Engineer: How does a small protein hold on to a surface where greasy leucines and phenylalanines sit among charged and polar side chains? The target is a TOD1/MUCI70 glycosyltransferase-like domain-containing protein from flowering plants (Mesangiospermae), possibly just one domain of it, and the binder is a 68-residue minibinder.

Target: MTCILFFTYKCVLRYSIWLDSKLSLQIDPLLVLEYFLWRKGYGYAISNHYDRHCVWEEVAQNKRLNKYNHTIIDQQFTFYQADGLKKFNASDPNKLLPSNVPEGSLIVRAHTPMSNLFSCLWFNEVEHFTPRDQLSFAYTYQKLRRMNPDKPFRLHMFKDCERRAVAKLFQHRSEEKRNSLRQQAAE

Starting binder: MKKEKYEGELIRNGKKIPIEIEVEPVDEKGNLVIVYVKGKKWSEIFLGDKEEVELLFNYLAYPIKKKN

Predicted starting complex, target first:
């Protein structure tokens, strides 16, 4: 796992970009922060799974692949359902997330209190209950929001194609800015 | 800086389970929070400031502060 860290003076960690070891950023990390966080006021950004969006589907997939203890998965999944986890409904006007299944190869976050707590709670679920982080993501976020309704915590779930195109998209925008600057300089 | 001890409830399967919580300041901005269920360590979380600890308490439901 590759991590890019952003600090203020006196070494206060402000932002992080987490990458799967098979990925490398093709653009300035500050443009990643601007696009995924700053542009629309998000504190946390993660891609959704390209195909699955419901935890029920993810549970079935993990059992089919037989990578993890099914008893542990079942215990945790039963607990989540009892504590408010519902099937994903794309048509629900009150849904908190555009998908309940993340793809964690790129995670971008500001180190705000809500973002820090969410990260710790999600890690705790994975460490103690299920080795598969995709199963606990939506539960943890939704419970955190439900139990802290007066604290804003906007989570940006971007599509996998946005992840793959971020460099090309920022290249297009960077090329437009460079062309504008060249035009200004010629005058 | 001294440890603070709390009592609260963990909501699980729609039921409230009594928990004990220790908050140990590590430095000016850091706190180690340990949650116990029935005397066993359930979770150990480092949180950067007091607001994060308060948000965690809300997440765990409704802690009751216990003072000696």

Analyst: It has to cover the nonpolar patches without stranding polar groups away from water. The structures here are modelled, so every effect on binding is a prediction, not a measurement. Each step mutates the template, meaning the best design so far.

Engineer: Is L55K with Y59R a favourable change?

Analyst: No, it is predicted to be very unfavourable. In the binder's helix, Leu55 rests against target Pro113, Met114, Asn148 and Lys151, and Tyr59 against Leu121, Lys143 and Leu144. The variant has no reliable pose. Positive charges probably suit this greasy, lysine-flanked patch poorly, though neither mutation can be blamed alone.

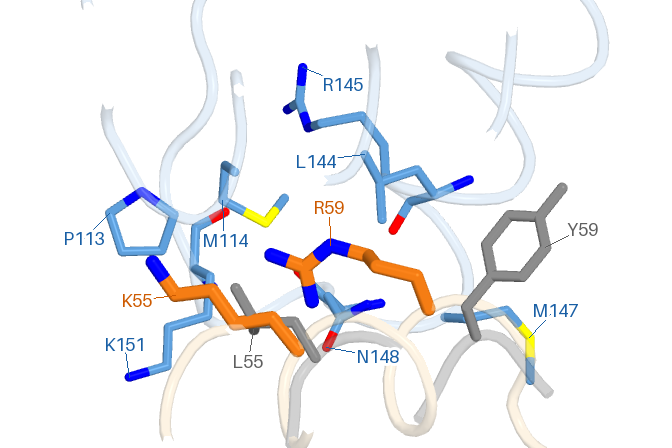
L55K and Y59R overlaid on the template pose near target Pro113, Met114, Leu144 and Lys151, with old side chains gray, new ones orange and target residues blue. Each close-up shows one of several predicted models, with close polar atoms joined by dashes; the text follows the consensus of the predictions, so the two can differ.

Engineer: Would N13V with L47I strengthen the grip?

Analyst: No, the modelled grip weakens. Binder Asn13, in a loop, touches target Ala82, and Leu47, on the fourth strand, touches Leu117. Both replacements branch close to the backbone, which may fit badly, but the variant's placement is too uncertain to tell.

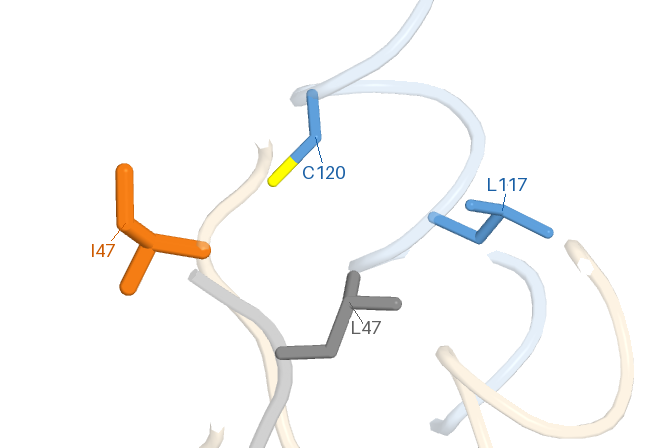
L47I overlaid on the template pose beside target Leu117 and Cys120.

Engineer: Do N13F and N58Q improve recognition?

Analyst: No, predicted recognition worsens, again without a trustworthy pose. Asn58 in the binder's helix hydrogen-bonds to target Asn148, and the longer glutamine might overshoot. Phenylalanine could also crowd the loop beside target Ala82.

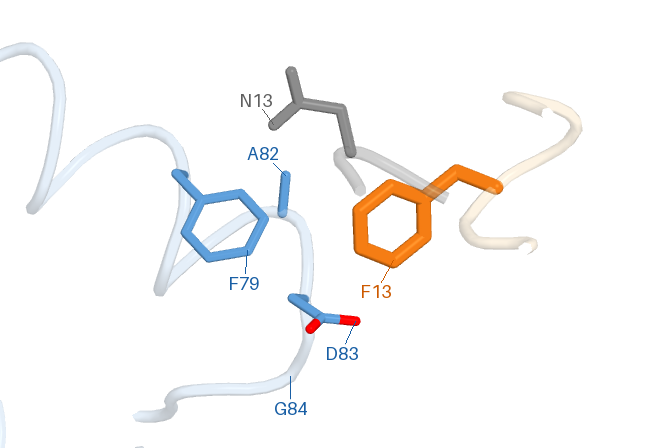
N13F overlaid on the template pose near target Phe79, Ala82 and Asp83.

Engineer: Tighter or looser binding after R12Y and N13G?

Analyst: Tighter, in the prediction, and this becomes the template. On the binder's first strand, Tyr12 keeps the arginine's packing against target Phe79 and Phe129 and adds a hydrogen bond to Glu125. Gly13 trades the Ala82 contact for a backbone hydrogen bond to target Asp83. A ring among rings and a more pliable turn are both plausible gains, so the credit stays with the pair.

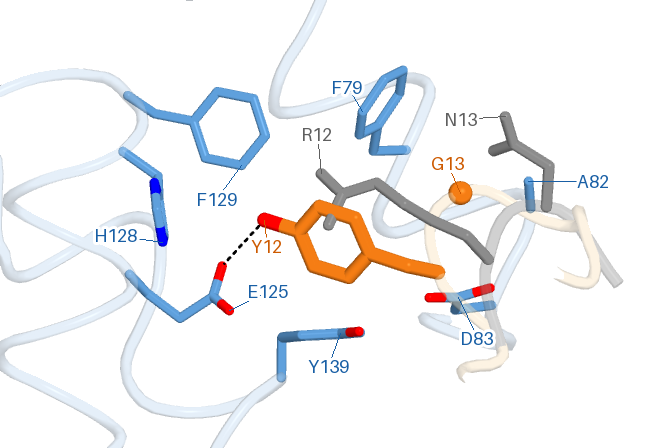
R12Y and N13G with target Phe79, Asp83, Glu125 and Phe129.

Engineer: Is binding impaired by W42T with Y59I?

Analyst: Yes, severely by prediction, and no dependable pose emerges. Binder Trp42 lies against target His128 and hydrogen-bonds to it through the backbone, while Tyr59 covers target Leu121 and Leu144. Shrinking both aromatics probably removes too much packing surface.

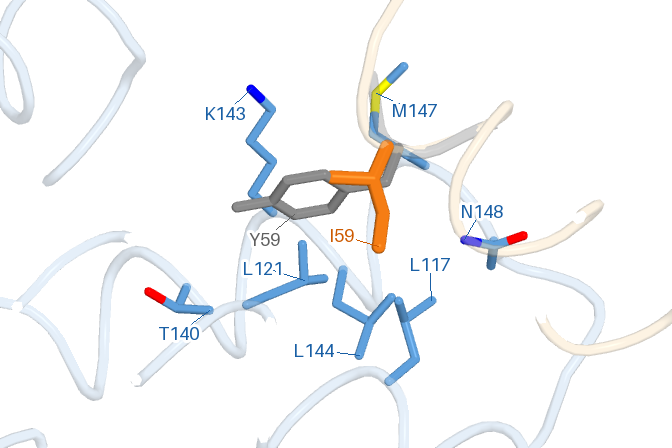
Y59I overlaid on the template pose near target Leu121, Lys143 and Leu144.

Engineer: Is Y62N favourable?

Analyst: Yes, it is computed to be favourable, and it joins the template. Neither tyrosine nor asparagine at this binder loop position keeps a steady hold on the target, so the contacts don't explain the gain.

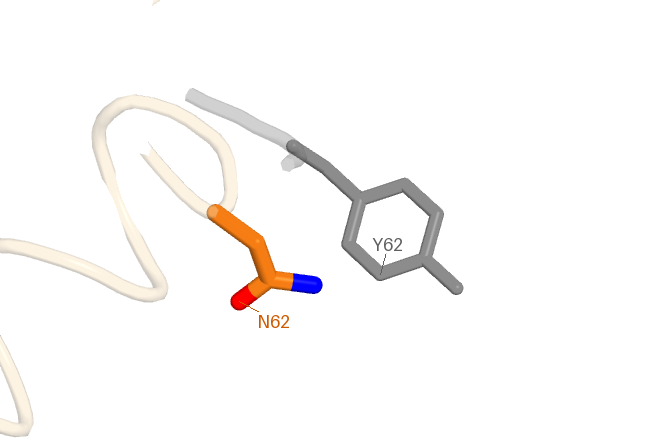
Y62N, with no target residue close enough to draw.

Engineer: Would K38D strengthen the grip?

Analyst: No, the predicted grip is much weaker. This binder loop residue makes no lasting target contact in either form. Elsewhere, binder Ile11 loses its backbone hydrogen bond to target Lys143 and Glu52 its packing on Asn116, although Trp42 gains contact with Asn124. Reversing the charge may disturb the binder indirectly.

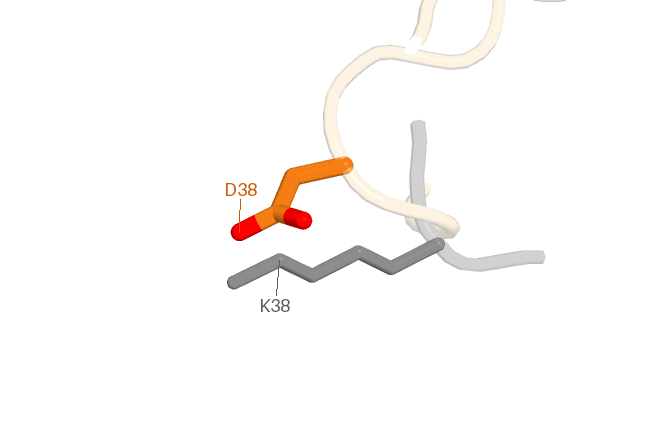
K38D, with no target residue within drawing range.

Engineer: Does S43L improve recognition?

Analyst: Yes, modelled recognition improves, and the template takes it up. On the binder's fourth strand, Ser43 hydrogen-bonds to target Asn124, whereas leucine packs against it. Neighbouring Trp42 gains a backbone hydrogen bond to Asn124, while Glu52 loses its packing on target Asn116. Leucine seems to bury more surface while the backbone takes over the polar role.

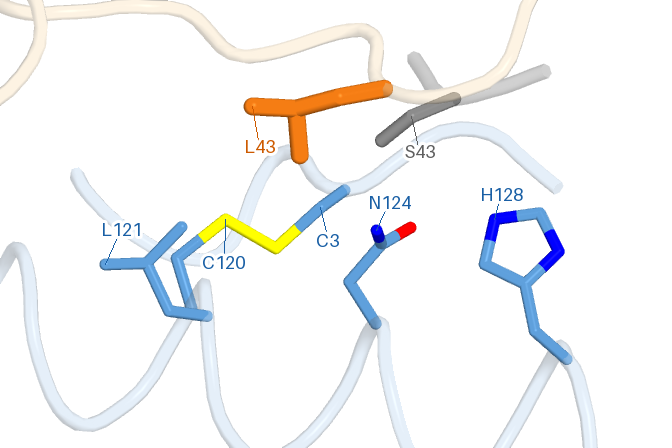
S43L with target Cys120, Leu121, Asn124 and His128.

Engineer: Tighter or looser after I11V and Y59V?

Analyst: Looser, as computed. Binder Val11 keeps the backbone bond to target Lys143, and Val59 still meets Leu121, Lys143 and Leu144, but binder Glu51 slips off Pro113. Valine may fill tyrosine's space incompletely, though its effect is entangled with that of I11V.

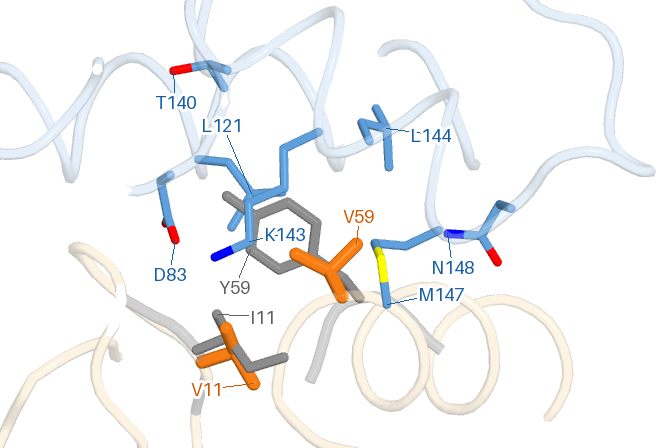
I11V and Y59V with target Asp83, Leu121, Lys143 and Leu144.

Engineer: Is binding impaired by E52S?

Analyst: No, it is predicted to be preserved, and the template stays. Serine in the binder's helix loses glutamate's hydrogen bond to target Asn116 but still touches Pro113, which binder Asp49 now reaches too. The bond appears dispensable, or the new packing compensates.

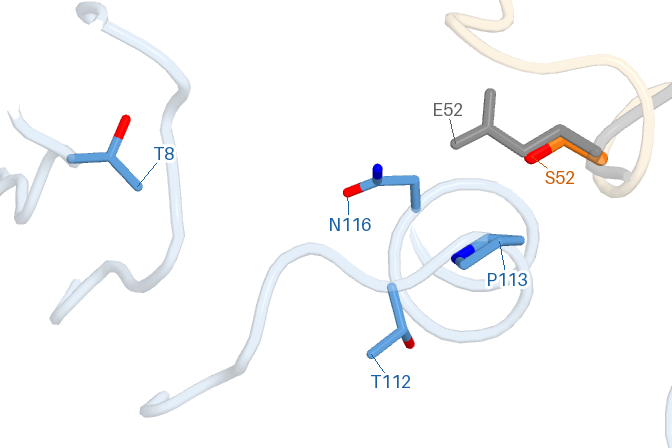
E52S with target Pro113 and Asn116.

Engineer: Is Y12D favourable?

Analyst: No, it is strongly unfavourable in the model. Binder Tyr12 packs against target Phe79, Glu125 and Phe129 and hydrogen-bonds to Glu125, whereas aspartate only grazes Phe79. The binder shifts, losing the backbone bonds from Ile11 to target Lys143 and from Gly13 and Gly14 to Asp83. A short acid probably neither fills this aromatic site nor tolerates the nearby glutamate.

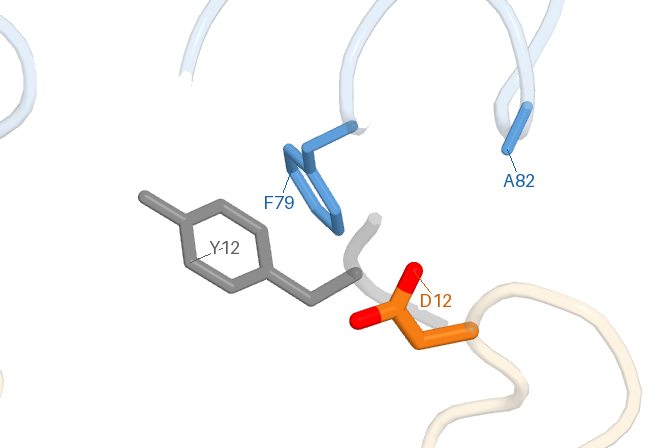
Y12D near target Phe79 and Ala82, with the old binder overlaid on the new pose.

Engineer: Would E51Y strengthen the grip?

Analyst: No, it is expected to weaken it. Tyrosine in the binder's helix keeps glutamate's contact with target Pro113 and adds packing on Lys151, so the contacts alone don't account for the loss.

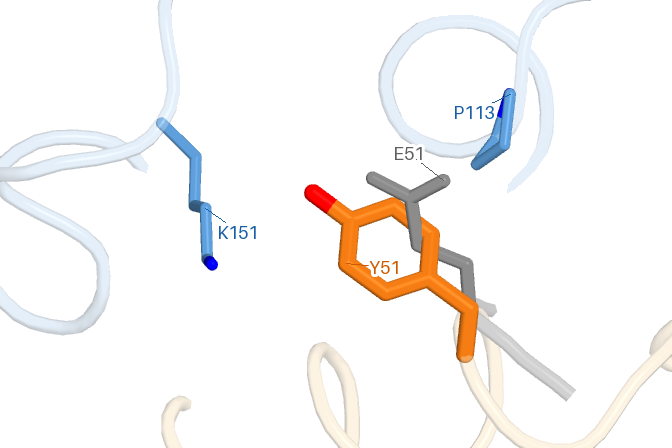
E51Y with target Pro113 and Lys151.

Engineer: Do L10F and E51F improve recognition?

Analyst: No, predicted recognition is about the same, so neither is kept. Binder position 10 only brushes target Lys143 either way, and Gly14 loses its backbone bond to Asp83. Phe51 meets target Pro113 and Lys151 just as tyrosine does. With L10F also present, the different outcome can't be assigned to the missing hydroxyl.

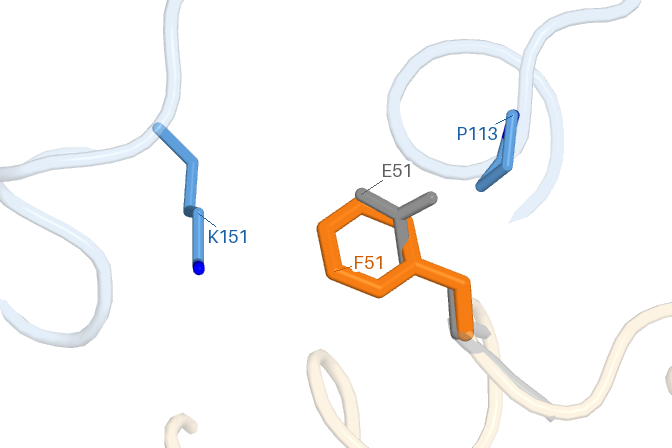
E51F with target Pro113 and Lys151.

Engineer: Tighter or looser after E44T and L55S?

Analyst: Neither, really, in the prediction, and the template stands. Binder Thr44 gives up glutamate's contacts with target Thr2 and Cys3. Ser55 sheds leucine's packing but retains the backbone bond to target Asn148 and hydrogen-bonds to Lys151, which also gains a salt bridge from binder Glu54. These polar contacts may offset the losses.

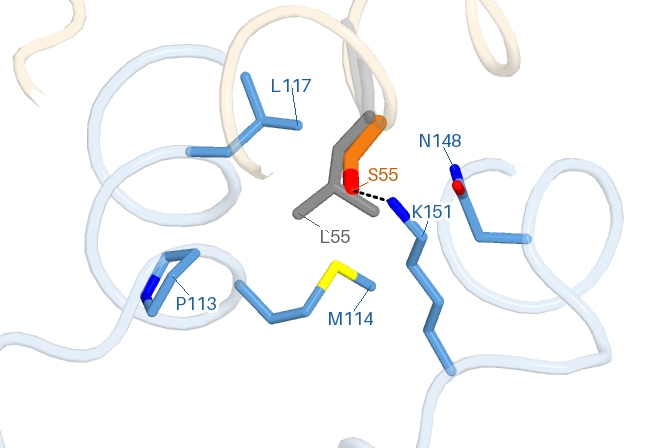
L55S with target Pro113, Met114, Asn148 and Lys151.

Engineer: Is binding impaired by L47F with A61S?

Analyst: Not at all; predicted binding is enhanced, and both enter the template. Binder Leu47 by now has no steady contact, whereas phenylalanine reaches target Leu117. Along the same strand, Lys41, Leu43 and Glu44 gain packing on target Cys3, Phe6 and Leu5 respectively. Binder position 61 just skims target Met147 before and after. The larger ring may seat the strand better, but it is not tested alone.

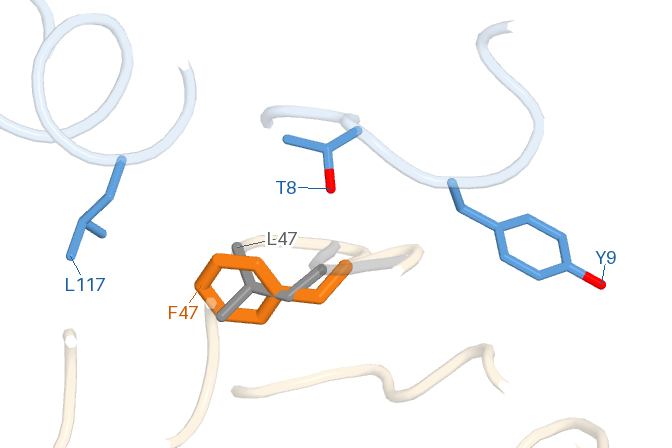
L47F with target Thr8, Tyr9 and Leu117.

Engineer: Is L43S with G48L favourable?

Analyst: No, the model finds it highly unfavourable. Binder Leu43 packs against target Phe6 and Asn124, and Gly48 makes a backbone bond to Thr8. In the variant the binder moves: Ser43 pairs with the backbone of target Leu19, Leu48 meets target Leu13, and the holds on Lys143 and Glu125 go. This undoes the helpful S43L, and a side chain at 48 may also obstruct a close backbone approach.

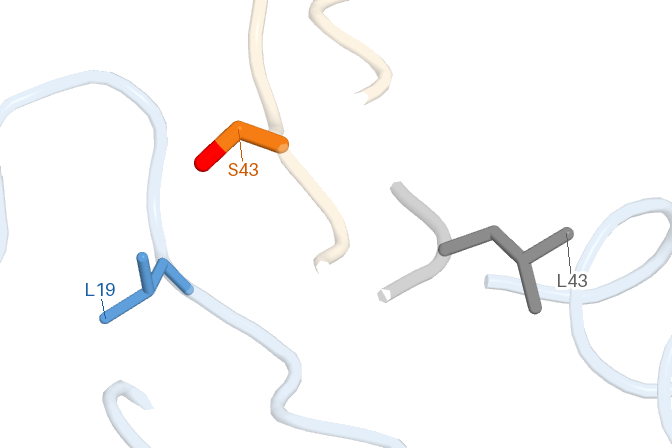
L43S near target Leu19, with the old binder overlaid on the new pose.

Engineer: Would I11L strengthen the grip?

Analyst: No, computed binding stays roughly where it is, and the template keeps isoleucine. Both bond to target Lys143 through the binder's backbone, which probably explains why the swap matters little.

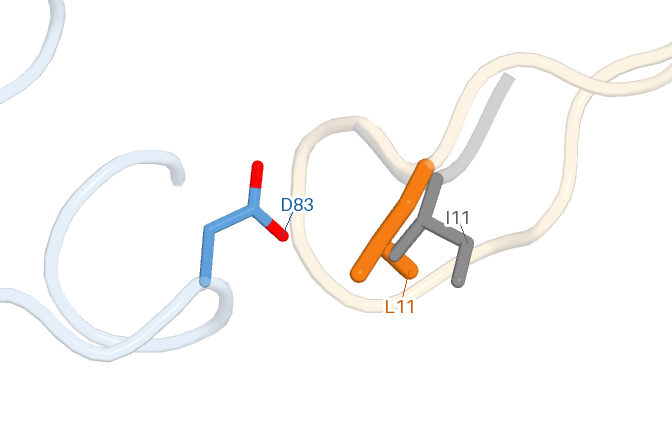
I11L with target Asp83.

Engineer: Does L56V improve recognition?

Analyst: No, recognition is predicted to worsen. Valine in the binder's helix still touches target Leu117, but binder Tyr12 loses contact with Tyr139, and Asp27 loses its hydrogen bond and packing with target Tyr9. Being shorter and less suited to a helix, valine may subtly change how the binder sits.

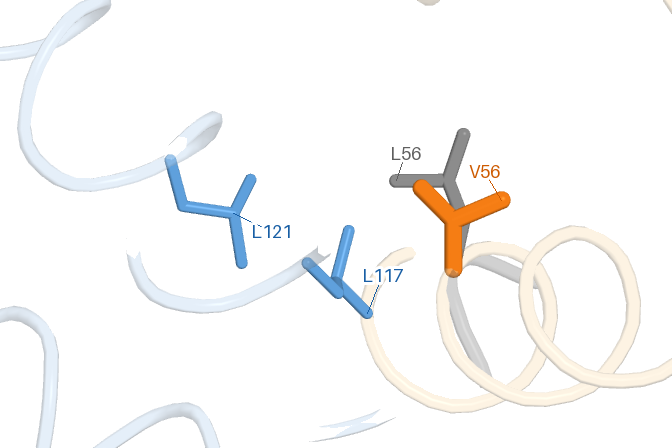
L56V with target Leu117 and Leu121.

Engineer: Which design comes out best?

Analyst: The one carrying R12Y, N13G, S43L, L47F, A61S and Y62N. Its predicted binding is far better than at the start, and its interface is modelled with confidence.

Final binder: MKKEKYEGELIYGGKKIPIEIEVEPVDEKGNLVIVYVKGKKWLEIFFGDKEEVELLFNYLSNPIKKKN

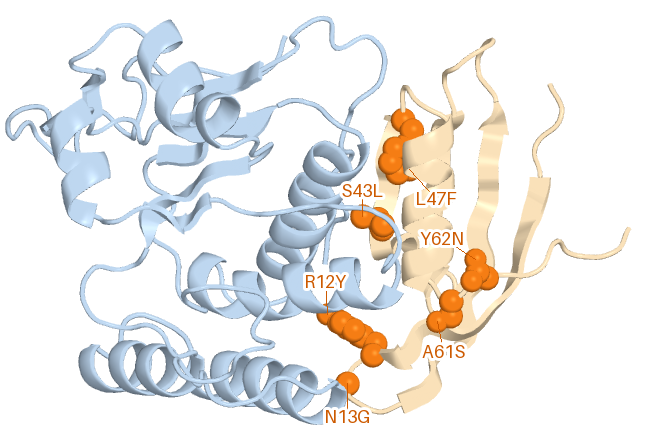
The final complex, with the target pale blue, the binder pale orange and side chains that differ from the start as orange spheres.

Engineer: So what does this target want from a binder?

Analyst: The predictions favour three gripping regions. The first is a tyrosine at binder position 12, packed against target Phe79, Phe129 and Tyr139 and hydrogen-bonded to Glu125. Around it, the backbone of Ile11 bonds to target Lys143, and Gly13 and Gly14 to Asp83.

The second is the binder's fourth strand, where Glu44 and Phe46 pair backbone to backbone with the target segment from Phe6 to Tyr9, and Gly48 bonds to Thr8. Large, mostly nonpolar side chains supply the packing: Trp42 on target His128, Leu43 on Phe6 and Asn124, Ile45 on Phe6 and Cys120, and Phe47 on Leu117.

The third is the binder's helix, with Leu56 on target Leu117, Asn58 hydrogen-bonded to Asn148, and Tyr59 over Leu121 and Leu144. Position 52 tolerates serine, as does 55 alongside E44T.

The predictions argue against aspartate at binder positions 12 or 38, tyrosine at 51 and valine at 56. Replacing Tyr59 or Gly48 also looks risky, although that evidence comes only from paired mutations.